The target is a 23S rRNA (pseudouridine1915-N3)-methyltransferase from Clostridiaceae: MNQNFEVRIIAVGKLKESYLREAEDKLSTLLRKKVKLTLWEVPDEKTKEGASEKEIEKVKTLEGKKMLKHFLPSGKIVAMDLRGKKLKSGEFKRMIKKFSEEETAVQFVIGGSLGLSEEILSMAHQKISFGEMTYPHQLFRIMLLEELVKIEDRV

The starting binder is a nanobody: QVQLVESGGGLVQAGGSLRLSCAASERISSNDAMGWFRQAPGKEREFVAAISWGDGSTDYADSVKGRFTISRDNNKNTISLQMNSLKPEDTAVYYCAAWRTGTDVSDADDIDHWGQGTQVTVSS

Co-folded model of the target and the binder:
């Protein structure tokens, strides 16, 4: 990876805890030594407790619309989704290194607590998961940054 | 909440210079940018200059390139706008802004935080 390769992260919602915001900043600073990093945070939509399936889909759709305006015109789109392919760190590293050789950018999309809209998922070139456990959506951003920072040139 | 406070506005003759400053109340993340917009009477607010907090890269509106210089002081969460060769057309209220992005200019609707503004008046 190099400074001519862009990593774009488009995430729904704010990090509520200061320690998460500090972690995001530290990991982003480390990653910017290797690549051009752009992080877009779009507002989440409020969801009522006990929301219907229809209300949930509306929220995901509205969040997806906000994400769309931050997409790059080219580059791979990778969706963070529980039903996505479970990758080990080595597999993730190889995927990203391949993208950096073939593309000018890779774009990661992370939905809010309800997940990503079908429109966003249909645009993804890859869908990946950090495993079978259900994590708070805010942690996915931190886990993604950590995995990207771990990618070293001596593979 | 981030609060942005501008200073350094005033009255200056055409051809003169002014330096604007903007201080943020909280630490600016490496994932944020800060910059300046301006609004002349009867016109829409327009982009002037931006600086990325992550890599320090800058961007300028075509109308100010070569005359204005944006800079930052990470230790004080402060940006400055050095405005040289001022023209009457530069007369406006100048607003400091902060948003989550690189050096790409966002339109005003994507801006997370605005300052109160400082008046710059360039007399002929």
């Amino acid at each position: 990876m190099n400074q001519n390769f862009e990593v774009r992260i488009i995430a729904v919602g704010k990090l509520k805890e200061s320690y998460l915001r500090e972690a995001e900043d530290k990991l982003s600073t480390l990653l910017r030594k290797k690549v051009k990093l752009t992080l877009w945070e779009v507002p989440d939509e409020k969801t009522k407790e006990g929301a219907s399936e229809k209300e949930i889909e509306k929220v995901k759709t509205l969040e997806g619309k906000k994400m769309l305006k931050h997409f790059l015109p080219s580059g791979k789109i990778v969706a963070m989704d529980l039903r996505g392919k479970k990758l080990k760190s080595g597999e993730f590293k190889r995927m990203i290194k391949k993208f950096s050789e073939e593309e000018t950018a890779v774009q990661f999309v992370i939905g809010g607590s309800l997940g990503l809209s079908e429109e966003i998922l249909s645009m993804a070139h890859q869908k990946i998961s950090f495993g079978e456990m259900t994590y708070p959506h805010q942690l996915f951003r931190i886990m993604l940054l950590e995995e990207l920072v771990k990618i070293e040139d001596r593979v | 909440q981030v609060q942005l406070v501008e200073s350094g506005g005033g009255l200056v003759q055409a051809g003169g210079s002014l330096r604007l400053s903007c201080a943020a109340s909280e630490r600016i993340s490496s994932n944020d940018a800060m910059g300046w917009f301006r609004q002349a009477p009867g016109k829409e607010r327009e982009f002037v200059a931006a600086i990325s907090w992550g890599d320090g890269s800058t961007d300028y509106a075509d109308s100010v390139k070569g005359r204005f210089t944006i800079s930052r002081d990470n230790n004080k969460n402060t940006i400055s706008l050095q405005m040289n060769s001022l023209k009457p057309e530069d007369t406006a209220v100048y607003y400091c802004a902060a948003w989550r992005t690189g050096t790409d200019v966002s339109d005003a609707d994507d801006i997370d935080h605005w300052g109160q503004g400082t008046q710059v008046t360039v007399s002929s």

The site combines a charged target helix (Arg21, Glu24, Asp25, Ser28, Arg32) with a strand bearing Leu39, Trp40 and Glu41. From the binder's CDR1, Arg27, Ser30 and Asn31 make polar contacts with the helix. In CDR3, Thr101 rests against target Trp40, while Arg100, Asp104 and Asp110 form salt bridges to the target. Numbering runs sequentially along each chain and follows no antibody scheme.

All structures and binding outcomes here are computed, with none measured experimentally. Each mutant is built on and compared with the baseline, the best design so far.

Do Ser30Tyr, Arg100Met and Thr101Trp together damage the interface? Yes, predicted binding suffers greatly. Methionine cannot keep the binder's salt bridges to target Glu24 and Glu41, and two small contact residues become bulky aromatics. Either change could be responsible, but the mutant has no reliable pose to inspect.

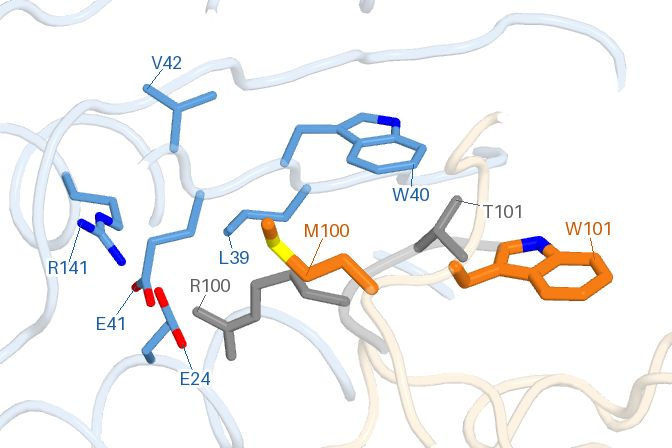
Arg100Met and Thr101Trp are laid onto the baseline pose near target Glu24, Trp40 and Glu41, with old side chains gray, new ones orange and target residues blue. Throughout, dashed lines are the polar contacts of just the one model drawn; the text counts only contacts that most of the models share.

Which direction does affinity move with Ser30Leu and Arg100His? Downward, by prediction. Binder Ser30 hydrogen-bonds to target Asp25 and Arg32, which a leucine side chain cannot do, and a mostly neutral histidine replaces arginine's charge. The new contacts are uncertain, so lost polar attraction is only a possible cause.

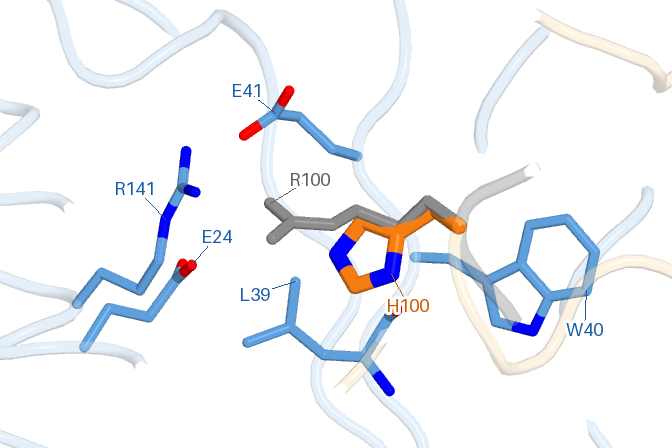
Arg100His is overlaid on the baseline pose beside target Glu24, Leu39 and Glu41.

Should Ser30Tyr, Gly54Asp and Arg100Gly go into affinity maturation? No; they seem to undermine modelled binding severely. Aspartate at binder position 54 might attract nearby target Arg32, but glycine at 100 removes the entire side chain that pairs with the target's glutamates. No dependable pose emerges, and the effects cannot be separated.

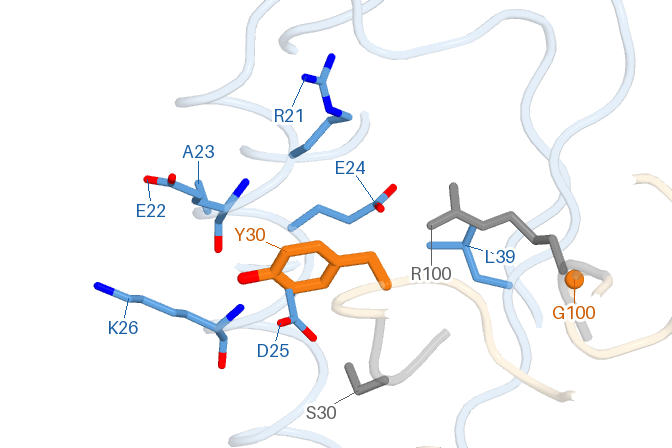
Ser30Tyr and Arg100Gly are placed on the baseline pose near target Arg21, Glu24 and Asp25.

If the binder carries Arg100Ser and Asp110Asn, does binding get stronger? No, it is expected to weaken. Both substitutions remove a paired charge: binder Arg100 bridges to target Glu24 and Glu41, and binder Asp110 to target Lys69. Neutral replacements plausibly offer less attraction, though their placement is unresolved.

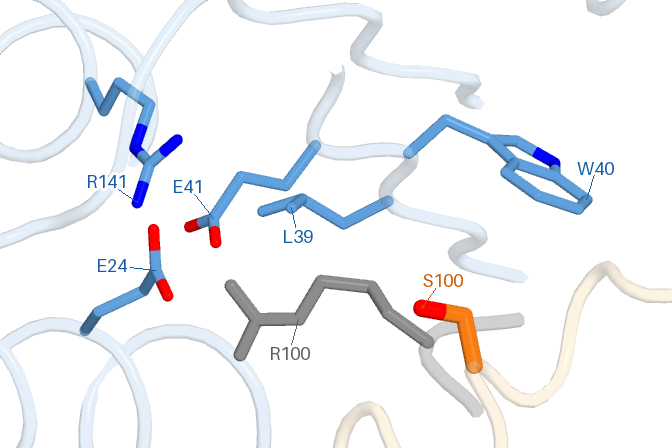
Arg100Ser is shown with target Glu24, Glu41 and Arg141.

Is binding diminished in the mutant with Arg100His and Asp110Gln? Yes, computed binding is diminished. Different side chains give up the same salt bridges, again without a trustworthy pose, which suggests that the starting interface relies on at least one of these charges. The starting design remains the baseline.

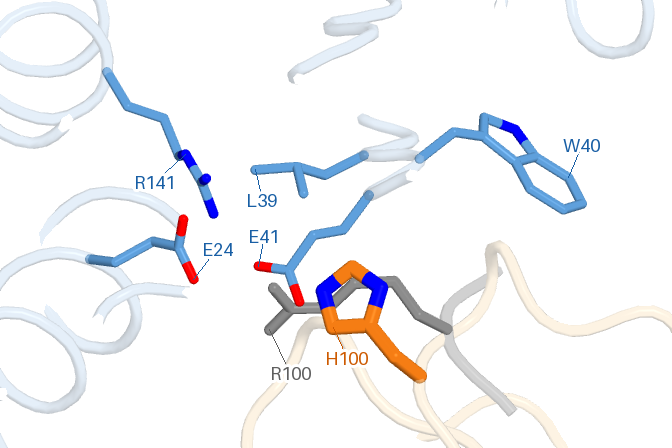
Arg100His appears among target Glu24, Leu39, Trp40 and Glu41.

Would Ser30Leu with Thr101Gln hurt the binder's grip? No, the pair is predicted to improve it. Binder Leu30 trades serine's hydrogen bonds for packing against target Arg32, whose long hydrocarbon stem can suit a nonpolar neighbor. Binder Gln101 keeps the contact with target Trp40, hydrogen-bonds to the backbone of Leu39 and pairs backbone to backbone with Glu41.

The pose shifts, so binder Asp104 loses its salt bridge to target Arg8, while binder Arg100 gains one to target Asp25 and binder Asp110 gains a backbone hydrogen bond to target Lys14. Both substitutions enter the baseline, sharing the credit.

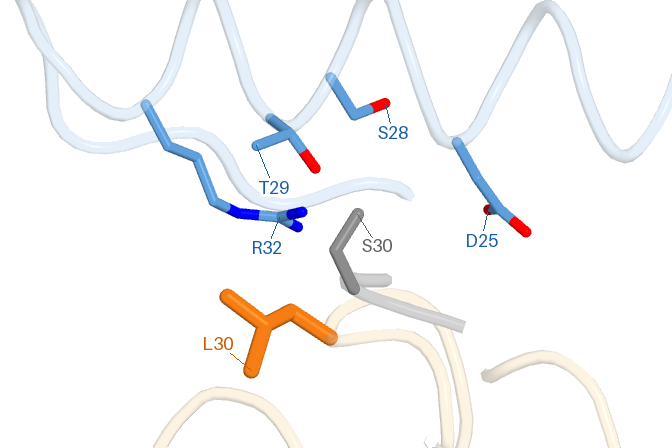
Ser30Leu is shown beside target Asp25, Ser28, Thr29 and Arg32.

Can you tell whether Leu30Ile, Asn31Tyr and Thr103Arg damage the interface? They likely do, with a large predicted loss. Binder Asn31 hydrogen-bonds to target Asp25, Ser28 and Arg32, a network that tyrosine may be too large to fit. The other substitutions could disturb the packing on target Arg32 and the backbone bond from binder Thr103 to target Glu41. No clear pose settles the matter.

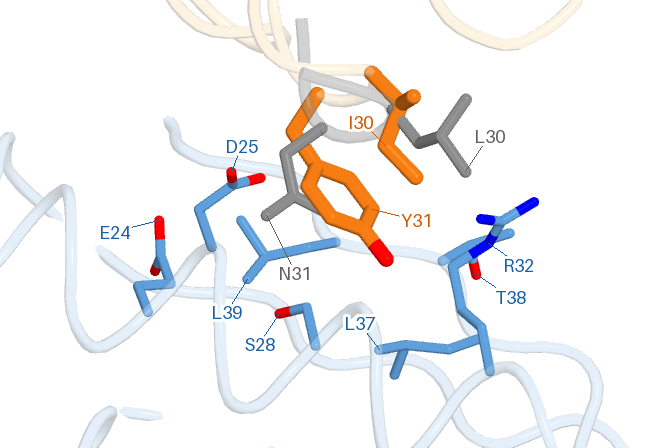
Asn31Tyr and Leu30Ile are drawn with target Asp25, Ser28, Arg32 and Leu39.

Which way does affinity move with Gly54Leu and Arg100His? The prediction moves upward. Binder Leu54, in CDR2, lies against target Arg32, where glycine has no lasting contact. Binder His100 gives up salt bridges to target Glu24 and Asp25 but escapes the like charge of Arg21, hydrogen-bonds to Glu24 and nestles against Glu24, Leu39 and Glu41.

Both substitutions join the baseline. Histidine also appears in two earlier losing mutants, so its value may depend on the shifted pose, or Leu54 may supply the gain.

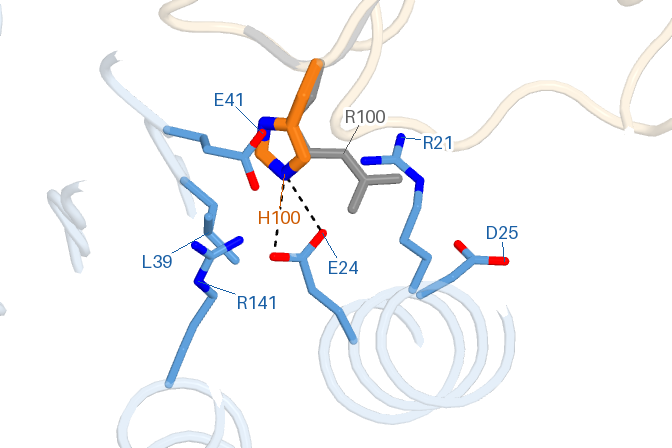
Arg100His is shown amid target Arg21, Glu24, Asp25, Leu39 and Glu41.

Do Asn31Lys and Asp112Glu belong in affinity maturation? No; predicted binding falls steeply. Lysine replaces the binder's compact hydrogen-bonding Asn31 with a positive charge near target Arg32. Binder Asp112 forms salt bridges with target Lys14 and Arg21, and glutamate keeps the charge but changes its reach. Repulsion or poor spacing could explain why the mutant finds no convincing pose.

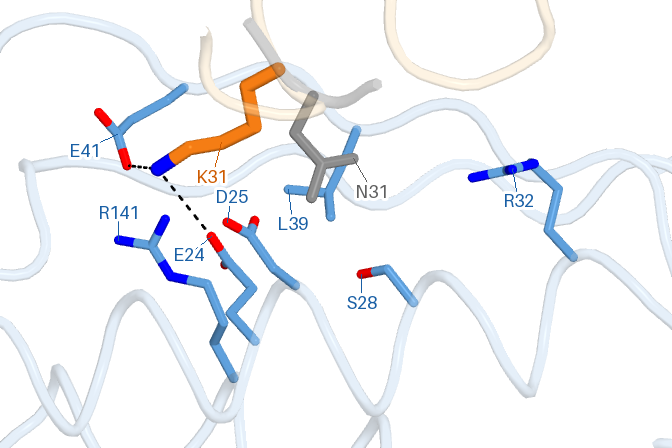
Asn31Lys appears with target Glu24, Ser28, Arg32 and Leu39.

If the binder carries Leu54Ala and Val105Trp, does it bind more strongly? No, it is modelled as far weaker. Alanine is probably too short to preserve leucine's contact with target Arg32. Binder Val105 has no regular target partner, but tryptophan there might crowd or reshape CDR3. With the pose uncertain, neither can take the blame alone.

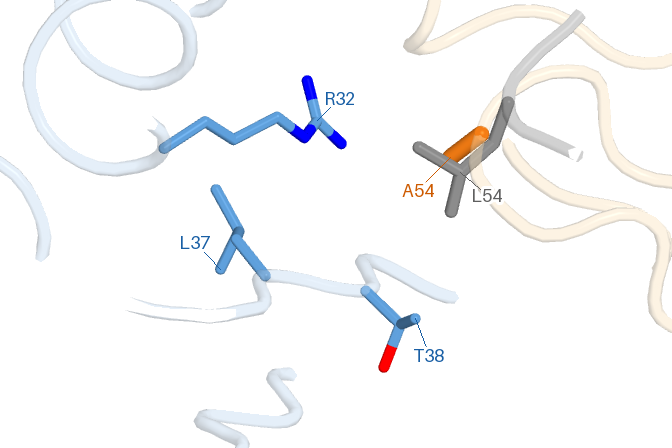
Leu54Ala is drawn near target Arg32, Leu37 and Thr38.

Is binding diminished by Ile111Lys and Asp112Ile? Yes, and sharply, according to the prediction. The binder loses the aspartate that pairs with target Lys14 and Arg21, and gains a lysine where Ile111 only grazes Lys14. That charge shift should suit this positive patch poorly, although the new contacts cannot be assigned.

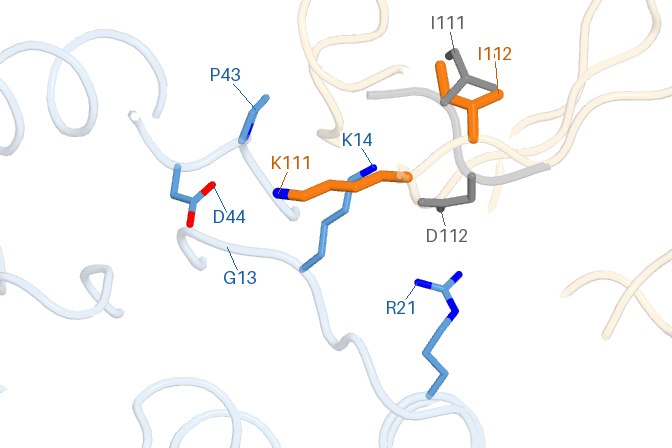
Asp112Ile and Ile111Lys are laid onto the baseline pose near target Lys14, Arg21 and Pro43.

Would Ser29Gly, Gly102Asn and Ile111Tyr hurt the grip? Yes, they are expected to weaken it greatly. Binder Ser29 touches and hydrogen-bonds to target Asp25, and glycine lacks its hydroxyl. Binder Gly102 skims target residues Trp40 through Pro43 and His70, perhaps leaving no room for a side chain, while tyrosine adds bulk near target Lys14. Without a firm pose, these remain inferences.

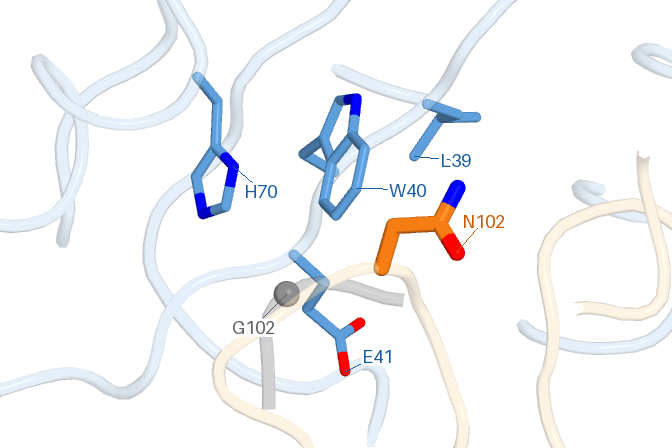
Gly102Asn is overlaid on the baseline pose beside target Trp40, Glu41 and His70.

Do Asp32Tyr, Ser57Asn and Ala108Leu damage the interface? No, they are predicted to benefit binding. None of the original residues contacts the target consistently, and among the replacements only Tyr32 even brushes it, at Arg21. Binder His100 also moves its packing from target Glu24 to Arg21. These small changes do not explain the gain, but all three substitutions pass into the baseline.

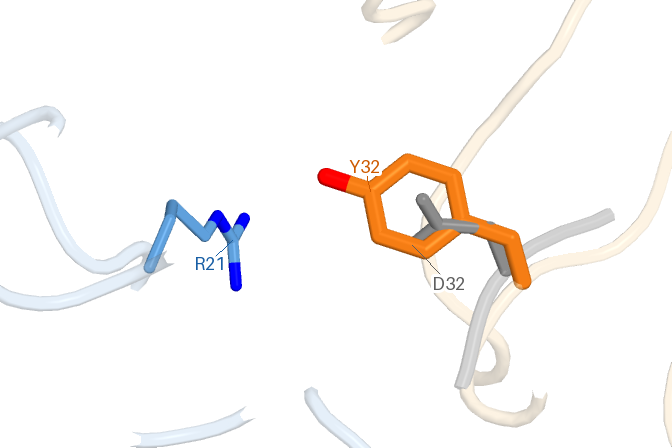
Asp32Tyr is shown with target Arg21.

Where does affinity go with Trp99Met and Asp110Gln? Nowhere much; the prediction stays about level. Neither residue at binder position 99 holds a target contact. Binder Gln110 keeps the hydrogen bond to target Lys14, plausibly because a backbone bond needs no particular side chain. It also leans on target Pro43, while binder Leu54 loses contact with target Arg32. The baseline is unchanged.

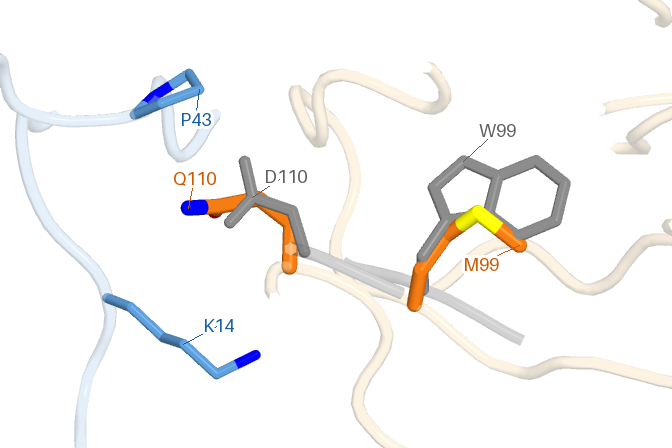
Asp110Gln and Trp99Met are drawn with target Lys14 and Pro43.

Should Leu30Phe, Tyr32Trp and Asp112Gln be taken into affinity maturation? No; they seem to undermine computed binding badly. Neutral glutamine cannot keep the salt bridges to target Lys14 and Arg21, and the larger rings may fit poorly beside target Arg32 and Arg21. The mutant cannot be placed reliably, so the cause stays open.

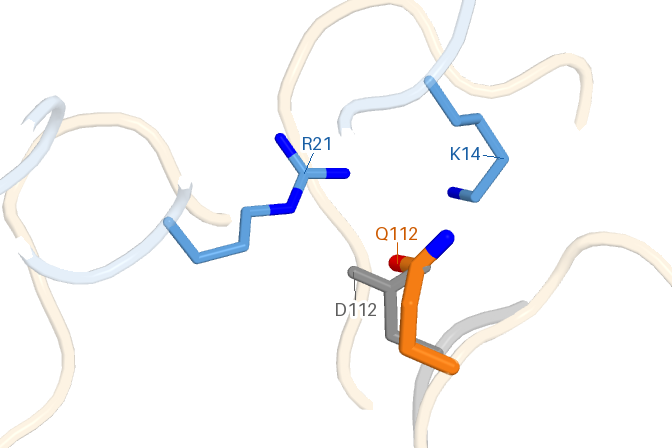
Asp112Gln is placed on the baseline pose near target Lys14 and Arg21.

The best design carries Ser30Leu, Asp32Tyr, Gly54Leu, Ser57Asn, Arg100His, Thr101Gln and Ala108Leu. Its interface is modelled with confidence, and it is predicted to bind far better than the start.

Its sequence is: QVQLVESGGGLVQAGGSLRLSCAASERISLNYAMGWFRQAPGKEREFVAAISWLDGNTDYADSVKGRFTISRDNNKNTISLQMNSLKPEDTAVYYCAAWHQGTDVSDLDDIDHWGQGTQVTVSS

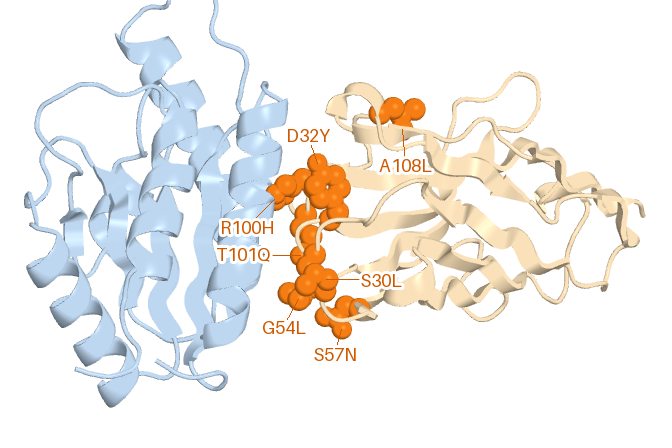
The final complex shows the target in pale blue and the binder in pale orange, with side chains changed from the start as orange spheres.

Against this target's helix, the predictions favor polar contacts flanked by aliphatic packing. Binder Arg27 and Ser29 engage target Asp25, binder Asn31 bonds to target Ser28 and Arg32, and leucines at binder positions 30 and 54 lie against that same arginine. Along the strand, they favor binder Gln101 against target Trp40, with backbone bonds from binder positions 101 and 103 to target Glu41. Binder His100 spans helix and strand, though it succeeds only in designs that also carry Leu54 and Gln101. Binder Asp112 supplies a short acidic side chain for target Lys14 and Arg21, whereas positions 99 and 110 appear more tolerant in the final setting.

The predictions disfavor mutants that put a bulky or positive residue at binder position 31, an aromatic at 30 or asparagine at 102, or that replace Asp112. Each of these is tested only alongside other substitutions, so they are cautions whose individual costs remain unknown.